Minibinder design against a sigma factor 54 DNA-binding domain protein

Target sequence: MSGGNYSNEIFTTLQDRFNLNENQLKNYLQQTLNNLNKPFIPISIFSHKLTPLESIVKYLKEEKNLTFHEISKLLKRNEKNLWHTYSTAKNKFPHKFKISSNDLQIPLDIFSNKIPPMKTIVKYLREQKSLSYHDIGILLKKNERTIWTSYNRK

Starting binder, 68 residues: QNYTEEEKESIFIMQAYGILLVKLLSDGVITDPEGREEAKEILRFILENPKYAPPIYSRAEIEAVIAQ

The two are predicted to dock like this:
């Protein structure tokens, strides 16, 4: 099987089937490939008694089998601090996460050192997924006021 | 998940179709009824096979697009 040219196969199929012009397909294909190649994390990891960073590091270590070096590059955080974060997370929640294929996925690239992780999660869900504070509270197992405060607090 | 290289390719292609079709349906680019139904049919197949679901969209988001 020739495995080298997925974008051309998809492009030709969509153009033929849906009568799309080349510029439309080019733009949509680029966005599609960008969204396929970046890492995602399931929202359910944030519903435990862990900080958001603890949840992310534990997930990447245990479910994605990444090294702390790889996690450091993805999160732009110090490798030694990530080791401590994982150790704390494992002590607080010593079980594997239970993850459903239906879990809403959050792109990992929205997180930075500059903005608190919970605010980042709520902002994404509000602005990119158009969820209400109520719905976000259900997903994160937090009351609506806590979600509102996370979004609005500086 | 230990997929063969052929399975990984199929998963990649189907996830790409899912993202594209959600965007094309949502943006109103596919306007003809037969084309819209073909696109929705592929999205229904994706929902039946979770490995094909693109990470950026939840099941509920894909279902909402199909219902349009």
């Amino acid at each position: 099987m020739s495995g080298g040219n997925y974008s051309n196969e998809i492009f030709t199929t969509l153009q033929d089937r849906f009568n799309l012009n080349e510029n439309q397909l080019k733009n949509y294909l680029q966005q599609t490939l960008n969204n396929l190649n970046k890492p995602f994390i399931p929202i359910s990891i944030f519903s435990h008694k862990l900080t958001p960073l603890e949840s992310i590091v534990k997930y990447l270590k245990e479910e994605k089998n990444l090294t702390f070096h790889e996690i450091s590059k993805l999160l732009k955080r110090n490798e030694k601090n990530l080791w401590h974060t994982y150790s704390t997370a494992k002590n607080k929640f010593p079980h594997k996460f239970k993850i459903s294929s239906n879990d809403l996925q959050i792109p990992l690239d929205i997180f930075s050192n500059k903005i608190p992780p919970m605010k980042t999660i709520v902002k994404y869900l509000r602005e990119q997924k158009s969820l209400s504070y109520h719905d976000i509270g259900i997903l994160l197992k937090k009351n609506e006021r806590t979600i509102w405060t996370s979004y609005n607090r500086k | 998940q230990n997929y063969t290289e052929e399975e990984k390719e199929s998963i990649f292609i189907m996830q790409a179709y899912g993202i594209l079709l959600v965007k094309l349906l949502s943006d109103g680019v596919i306007t003809d009824p037969e084309g819209r139904e073909e696109a929705k049919e592929i999205l229904r197949f994706i929902l039946e096979n979770p490995k094909y679901a693109p990470p950026i969209y939840s099941r509920a988001e894909i279902e909402a697009v199909i219902a349009q």

The target sequence comes from a DPANN group protein containing an RNA polymerase sigma factor 54 DNA-binding domain. All structures and binding effects here are computed, not measured.

The site is mostly helical. The binder's first helix lies along a hydrophobic surface that includes target Tyr6, Ile10, Leu14, Tyr28 and Leu36, and its second helix meets target Phe18. A later binder loop reaches the strand residues Phe40 and Gln105 of the target, while the third helix meets target Lys129. The starting binder is the first running best, and only a variant that improves on the running best replaces it.

Round 1. E61K — predicted call: worse. Glu61, in the binder's third helix, rests against target Lys129 and forms a salt bridge with it. With lysine there, the binder cannot be placed reliably on the target. The likely cause is that an attraction between opposite charges becomes a repulsion.

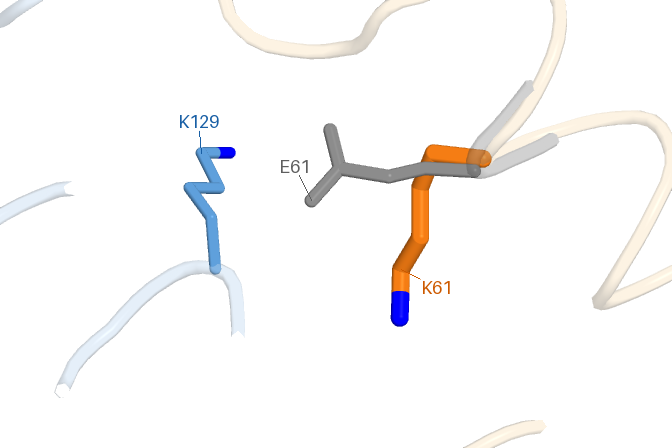
E61K beside target Lys129, with the old side chain gray, the new one orange and the target blue. Only one of the repeated predictions is pictured each time, with dashes for its possible hydrogen bonds; the text counts only contacts that most of the models share.

Round 2. F12L/A16H/G35L/E61R appears to impair predicted binding severely. Beforehand, binder Phe12 lies against target Leu33 and Leu36, binder Ala16 grazes target Thr32 and Leu36, and binder Gly35 grazes target Phe18. The variant has no dependable bound structure. Arg61 repeats the charge reversal of round 1 and is a suspect, although the other swaps may contribute.

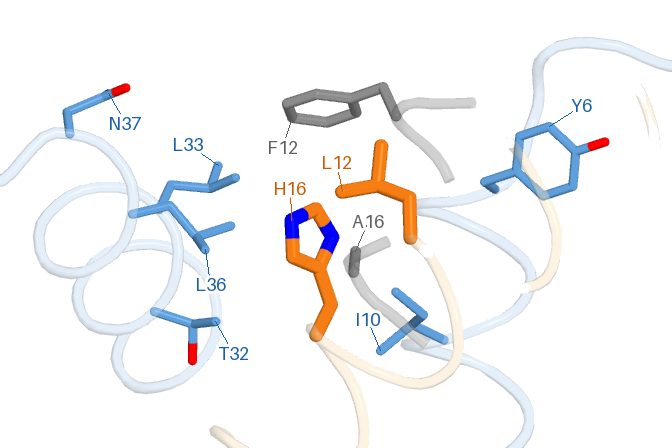
A16H and F12L among target Tyr6, Ile10, Thr32, Leu33 and Leu36.

Round 3. There is reason to expect that F12L makes binding neither stronger nor weaker. The smaller leucine, in the binder's first helix, keeps target Leu36 but loses target Leu33, and binder Leu21 comes away from target Phe18. An aliphatic side chain seems an adequate substitute for the ring, but Phe12 stays.

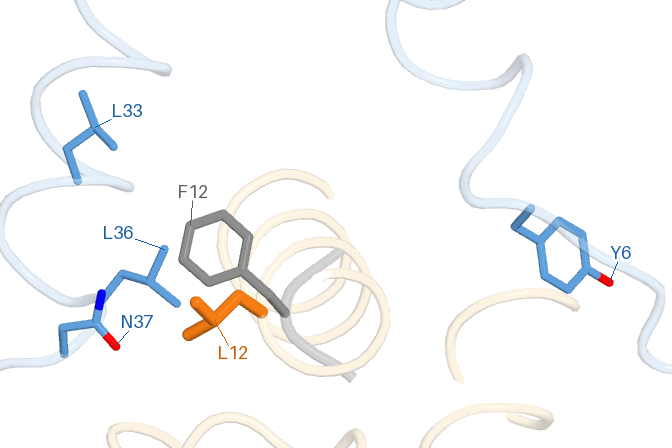
F12L with target Tyr6, Leu33, Leu36 and Asn37.

Round 4. Relative to the running best, P55K makes the modelled interaction much stronger. In the binder's loop, Lys55 lies against target Phe40 and Gln105 as proline did, and comes close to the like-charged target Lys64. Binder Gln15 gains target Leu36, while binder Phe12 loses target Leu33. These contacts do not explain so large a gain; perhaps removing proline's rigid ring lets the loop settle better. P55K is carried forward.

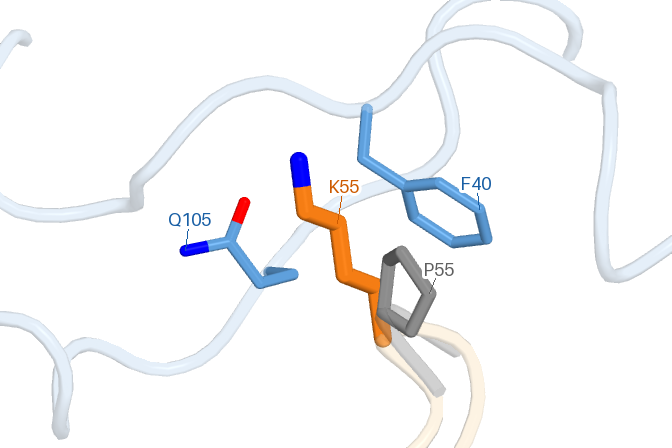
P55K with target Phe40 and Gln105.

Round 5. The binder bearing Q15N/K55P is predicted to underperform the running best by a wide margin. The shorter Asn15, in the first helix, only brushes target Leu36, against which glutamine packed. Binder Pro55 still meets target Phe40 and Gln105. Undoing round 4 probably accounts for much of the loss, leaving the effect of Q15N uncertain.

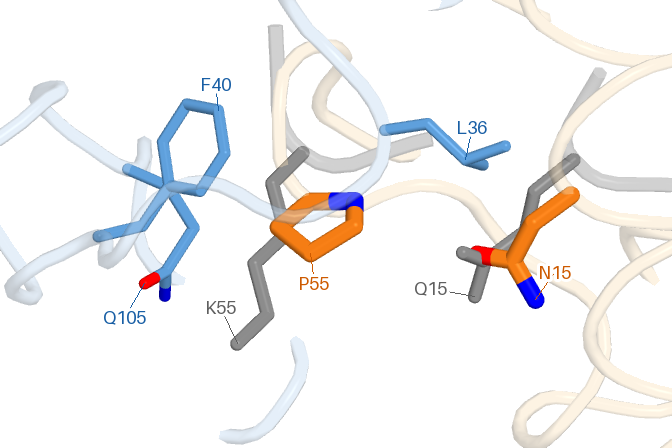
K55P and Q15N with target Leu36, Phe40 and Gln105.

Round 6. F12L/K23H/G35M/I56N — predicted call: far worse. In the binder's loop, Asn56 retains isoleucine's contacts with target Asn35 and Phe40 but loses the backbone hydrogen bond to target Lys129, and its neighbor Lys55 leaves target Gln105. Binder Leu12 gives up target Tyr6. New contacts, including binder His23 with target Gln31 and binder Met35 with target Phe18, do not compensate. A polar amide may suit the loop's hydrophobic seat poorly, but that swap is not isolated.

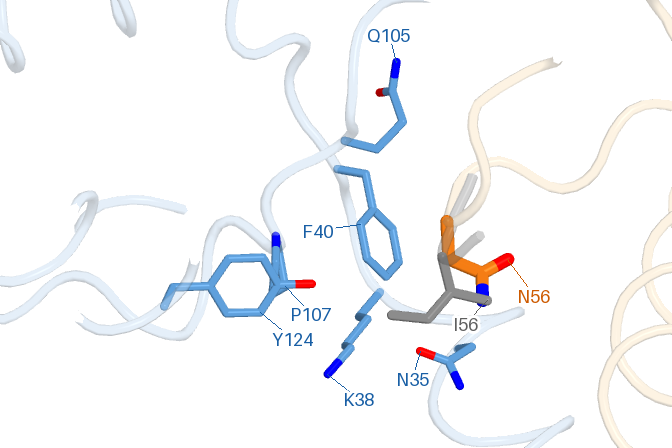
I56N among target Asn35, Phe40, Gln105, Pro107 and Tyr124.

Round 7. G35Y appears to have no real effect on predicted binding. Glycine in the binder's second helix hardly reaches target Phe18, whereas tyrosine lies against both target Arg17 and Phe18. There is evidently room for a ring, but added contact need not bring a gain, and the swap is not kept in this round.

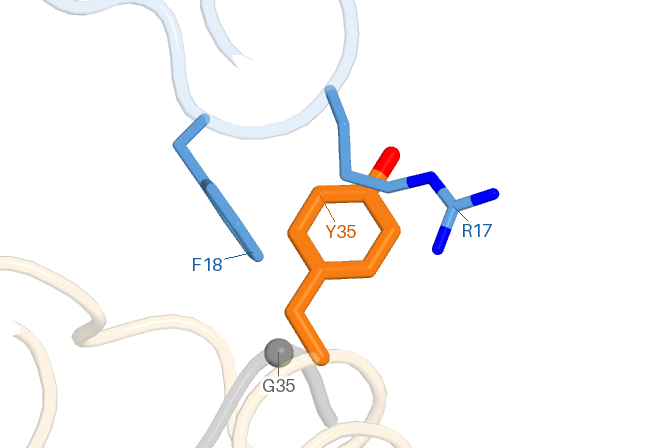
G35Y with target Arg17 and Phe18.

Round 8. There is reason to expect that L20M/G35Y makes binding stronger. Leu20, in the binder's first helix, touches target Phe11, Leu14 and Tyr28; methionine trades Phe11 for target Leu29 and Thr32. Binder Tyr35 meets target Phe18 and Asn19, and among other shifts binder Lys23 gains a hydrogen bond to target Gln31. Since G35Y alone is neutral, the gain probably depends on flexible methionine fitting between the target's helices, possibly with the tyrosine's help. Both swaps are carried forward.

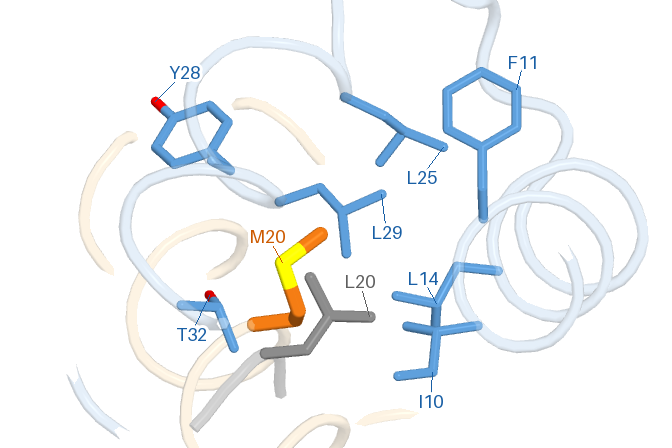
L20M among target Phe11, Leu14, Tyr28, Leu29 and Thr32.

Round 9. Relative to the running best, F12R/Y17M/I56G/Y57F makes the computed interaction weaker. Binder Arg12 keeps target Tyr6 but loses Leu33 and Leu36, and binder Met17 lacks the hydroxyl that bonded to target Thr13. Binder Gly56 retains the backbone bond to target Lys129 but has no side chain for target Phe40, while binder position 57 remains marginal. The cost may be shared among these losses.

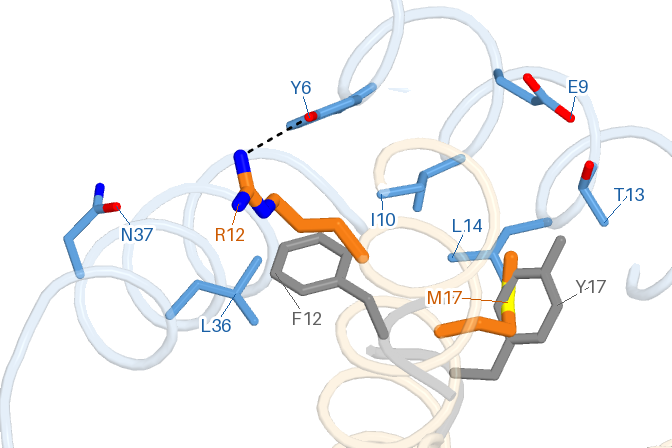
Y17M and F12R with target Tyr6, Ile10, Thr13, Leu14 and Leu36.

Round 10. The binder bearing F12Y/L24A/A39Q/I42T is predicted to fall far short of the running best. Shrinking binder Leu24 exchanges target Leu20, Leu25 and Tyr28 for Phe18. In the binder's second helix, polar Gln39 and Thr42 lose the hold that alanine and isoleucine had on target Phe18. Binder Tyr12 gains a hydrogen bond to target Asn37 but loses target Leu33. Reduced hydrophobic packing plausibly outweighs the new bond.

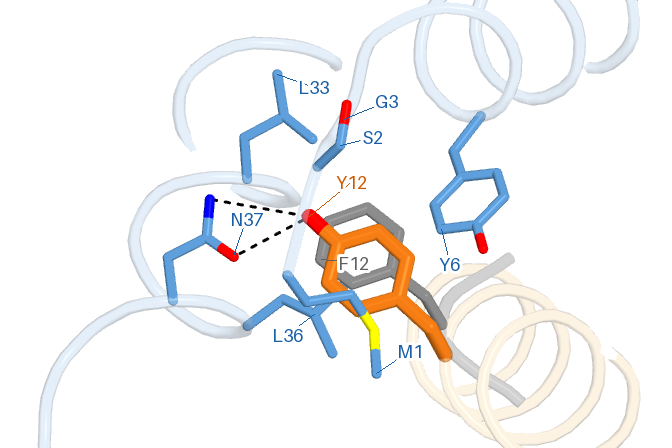
F12Y with target Met1, Tyr6, Leu33, Leu36 and Asn37.

Round 11. L21R/K23Y/V29L/A39M — predicted call: far worse. In the running best, binder Leu21 and Ala39 touch target Phe18, while binder Lys23 and Val29 lie against target Tyr28. No trustworthy complex emerges for the variant, so its contacts are unknown. A charged arginine or a bulky methionine beside target Phe18 could be disruptive, but neither is tested alone.

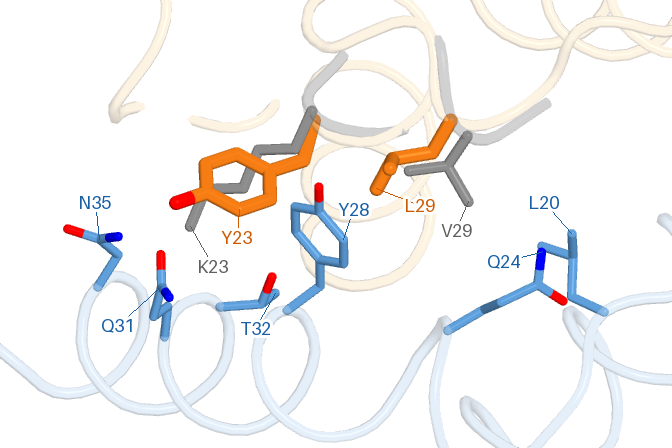
K23Y and V29L, laid onto the earlier design's pose, with target Gln24, Tyr28, Gln31 and Asn35.

Round 12. I56V/E61D appears to leave predicted binding about the same. Binder Val56 preserves the contact with target Phe40 and the backbone bond to target Lys129, and also touches target Asn35. Binder Asp61 keeps the salt bridge to that lysine, though not the packing. Shorter side chains of the same chemistry seem tolerated, but neither is adopted.

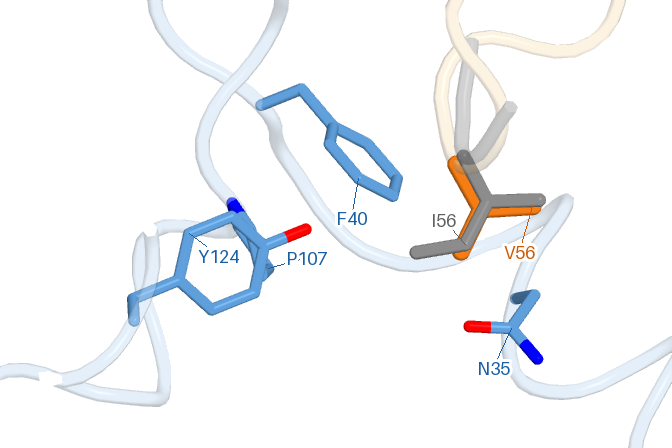
I56V with target Asn35, Phe40, Pro107 and Tyr124.

Round 13. There is reason to expect that I56V/E61R makes binding much weaker. The running best holds target Lys129 through binder Ile56 and Glu61, whereas this variant finds no convincing placement. It differs from round 12 only in having arginine instead of aspartate at position 61. Together with round 1, that points to repulsion from target Lys129.

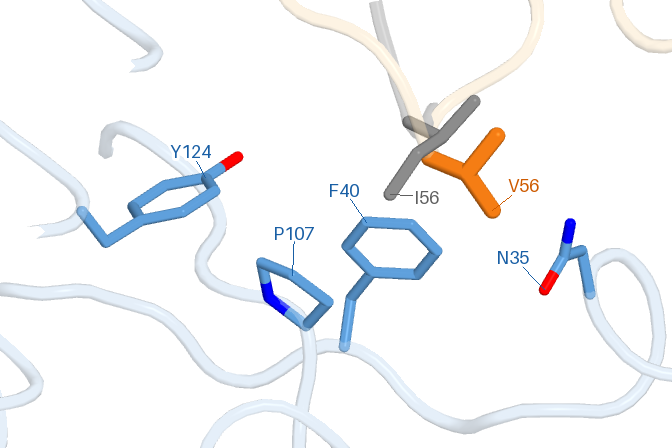
I56V among target Asn35, Phe40, Pro107 and Tyr124.

Round 14. Relative to the running best, V29I makes the modelled interaction neither stronger nor weaker. In the loop after the binder's first helix, either side chain rests on target Gln24 and Tyr28. The extra carbon reaches no new partner, and valine stays for this round.

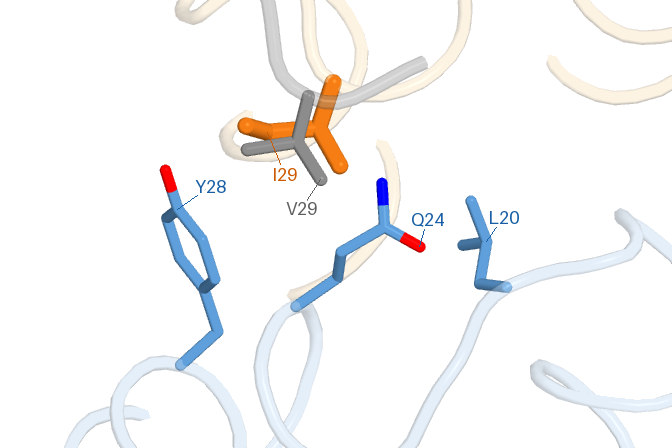
V29I with target Leu20, Gln24 and Tyr28.

Round 15. The binder bearing Q15N/D27E/Y35Q/I56A is expected to underperform the running best greatly. Binder Ala56 keeps its backbone bond but loses target Phe40, and binder Gln35 keeps target Phe18 but loses Asn19. Binder Glu27 hydrogen bonds to target Tyr28 as aspartate did, and binder position 15 still just skims target Leu36. The lost packing is the likeliest explanation, though it cannot be assigned to one swap.

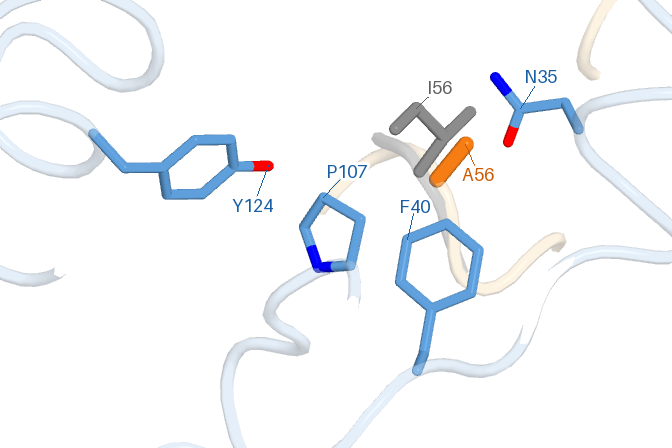
I56A with target Asn35, Phe40, Pro107 and Tyr124.

Round 16. F12M/A39L/I42M/I56V — predicted call: far worse. Binder Ala39 and Ile42 originally sit against target Phe18, and binder Phe12 spans target Tyr6, Leu33 and Leu36. Although every replacement is hydrophobic, the variant has no reliable bound arrangement. Valine at 56 is tolerated in round 12, whereas rounds 10 and 11 also enlarge Ala39 and fare badly. Crowding there is a reasonable but unproven inference.

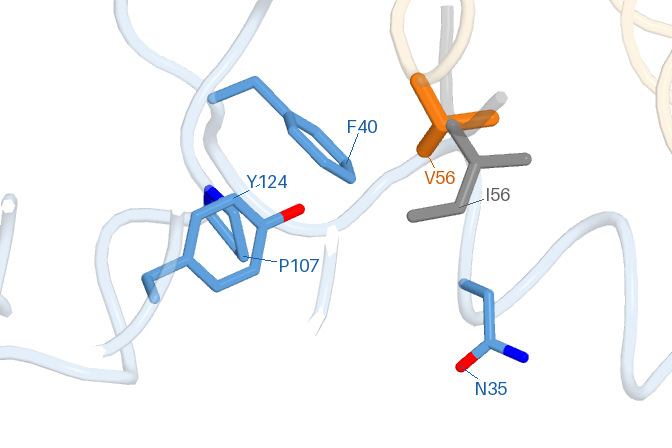
I56V beside target Asn35, Phe40, Pro107 and Tyr124.

Round 17. K23Y/V29I/E48D/A53L appears to improve predicted binding. Like lysine, binder Tyr23 lies against target Tyr28 and hydrogen bonds to target Gln31, but it also packs against Gln31 and bonds to target Asn35. Binder Ile29 keeps valine's partners, and binder positions 48 and 53 make no lasting target contact before or after. With V29I neutral alone, tyrosine's ring and hydroxyl are the most plausible source of the gain, which would put the loss in round 11 down to its companions there. K23Y is not isolated, however. All four swaps are carried forward.

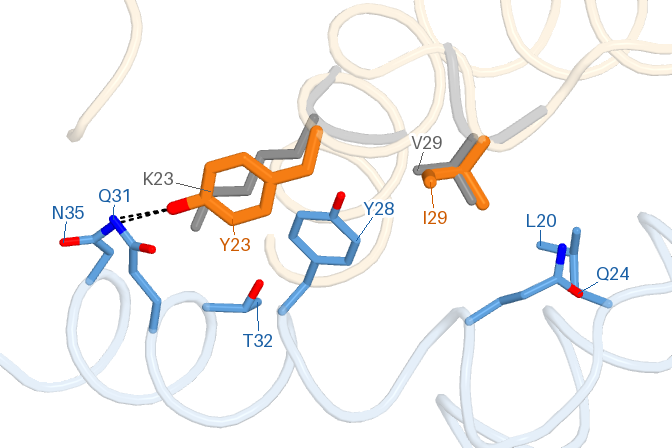
K23Y and V29I with target Gln24, Tyr28, Gln31 and Asn35.

Round 18. There is reason to expect that I29K/K55E makes binding much weaker. Binder Lys29 only grazes target Gln24 and Tyr28, where isoleucine packed. Binder Glu55 forms a salt bridge with target Lys64 but loses target Gln105, and binder Tyr17 loses its hydrogen bond to target Thr13. The lost contacts apparently outweigh the favorable charge pair, and either swap could be responsible.

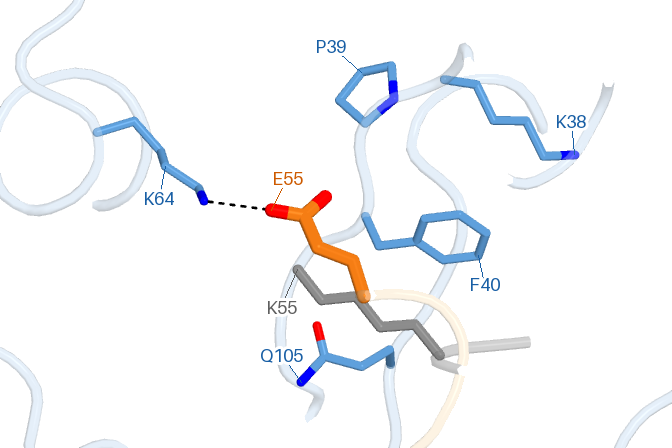
K55E with target Phe40, Lys64 and Gln105.

The best design overall is that of round 17. It carries L20M/K23Y/V29I/G35Y/E48D/A53L/P55K and is predicted to bind far better than the start, with a confidently modelled interface.

Final sequence: QNYTEEEKESIFIMQAYGIMLVYLLSDGIITDPEYREEAKEILRFILDNPKYLPKIYSRAEIEAVIAQ

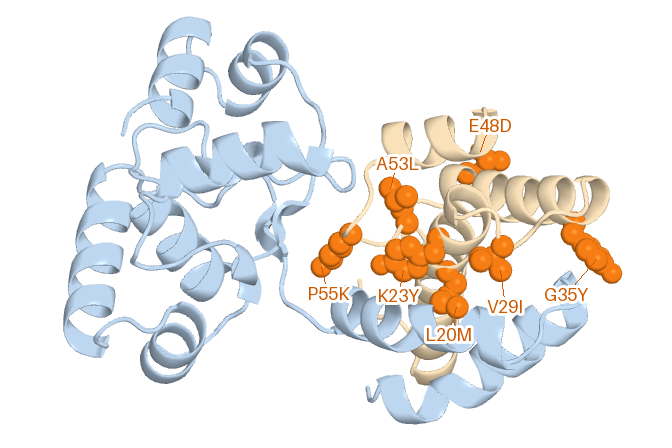
The final complex, with the target pale blue, the binder pale orange and side chains that differ from the start as orange spheres.

The predictions favor a first helix that covers the target's hydrophobic surface. Binder Phe12 meets target Tyr6 and Leu36, with leucine tolerated in the starting design, while binder Met20 and Leu24 settle against target Leu25 and Tyr28. Binder Tyr17, Tyr23 and Asp27 combine packing with hydrogen bonds, and valine or isoleucine suits position 29. Around target Phe18, the favored binder residues are Leu21, Ile42 and a small Ala39, although the evidence comes from combined swaps.

Further along the binder, the predictions favor lysine over proline at 55, isoleucine or valine at 56 against target Phe40, and an acidic residue at 61 facing target Lys129. The clearest things to avoid are a positive charge at 61 and proline at 55. Less certainly, the predictions disfavor tiny or polar residues at 56, alanine at 24, bulk at 39, and positive charges at 21 or 29.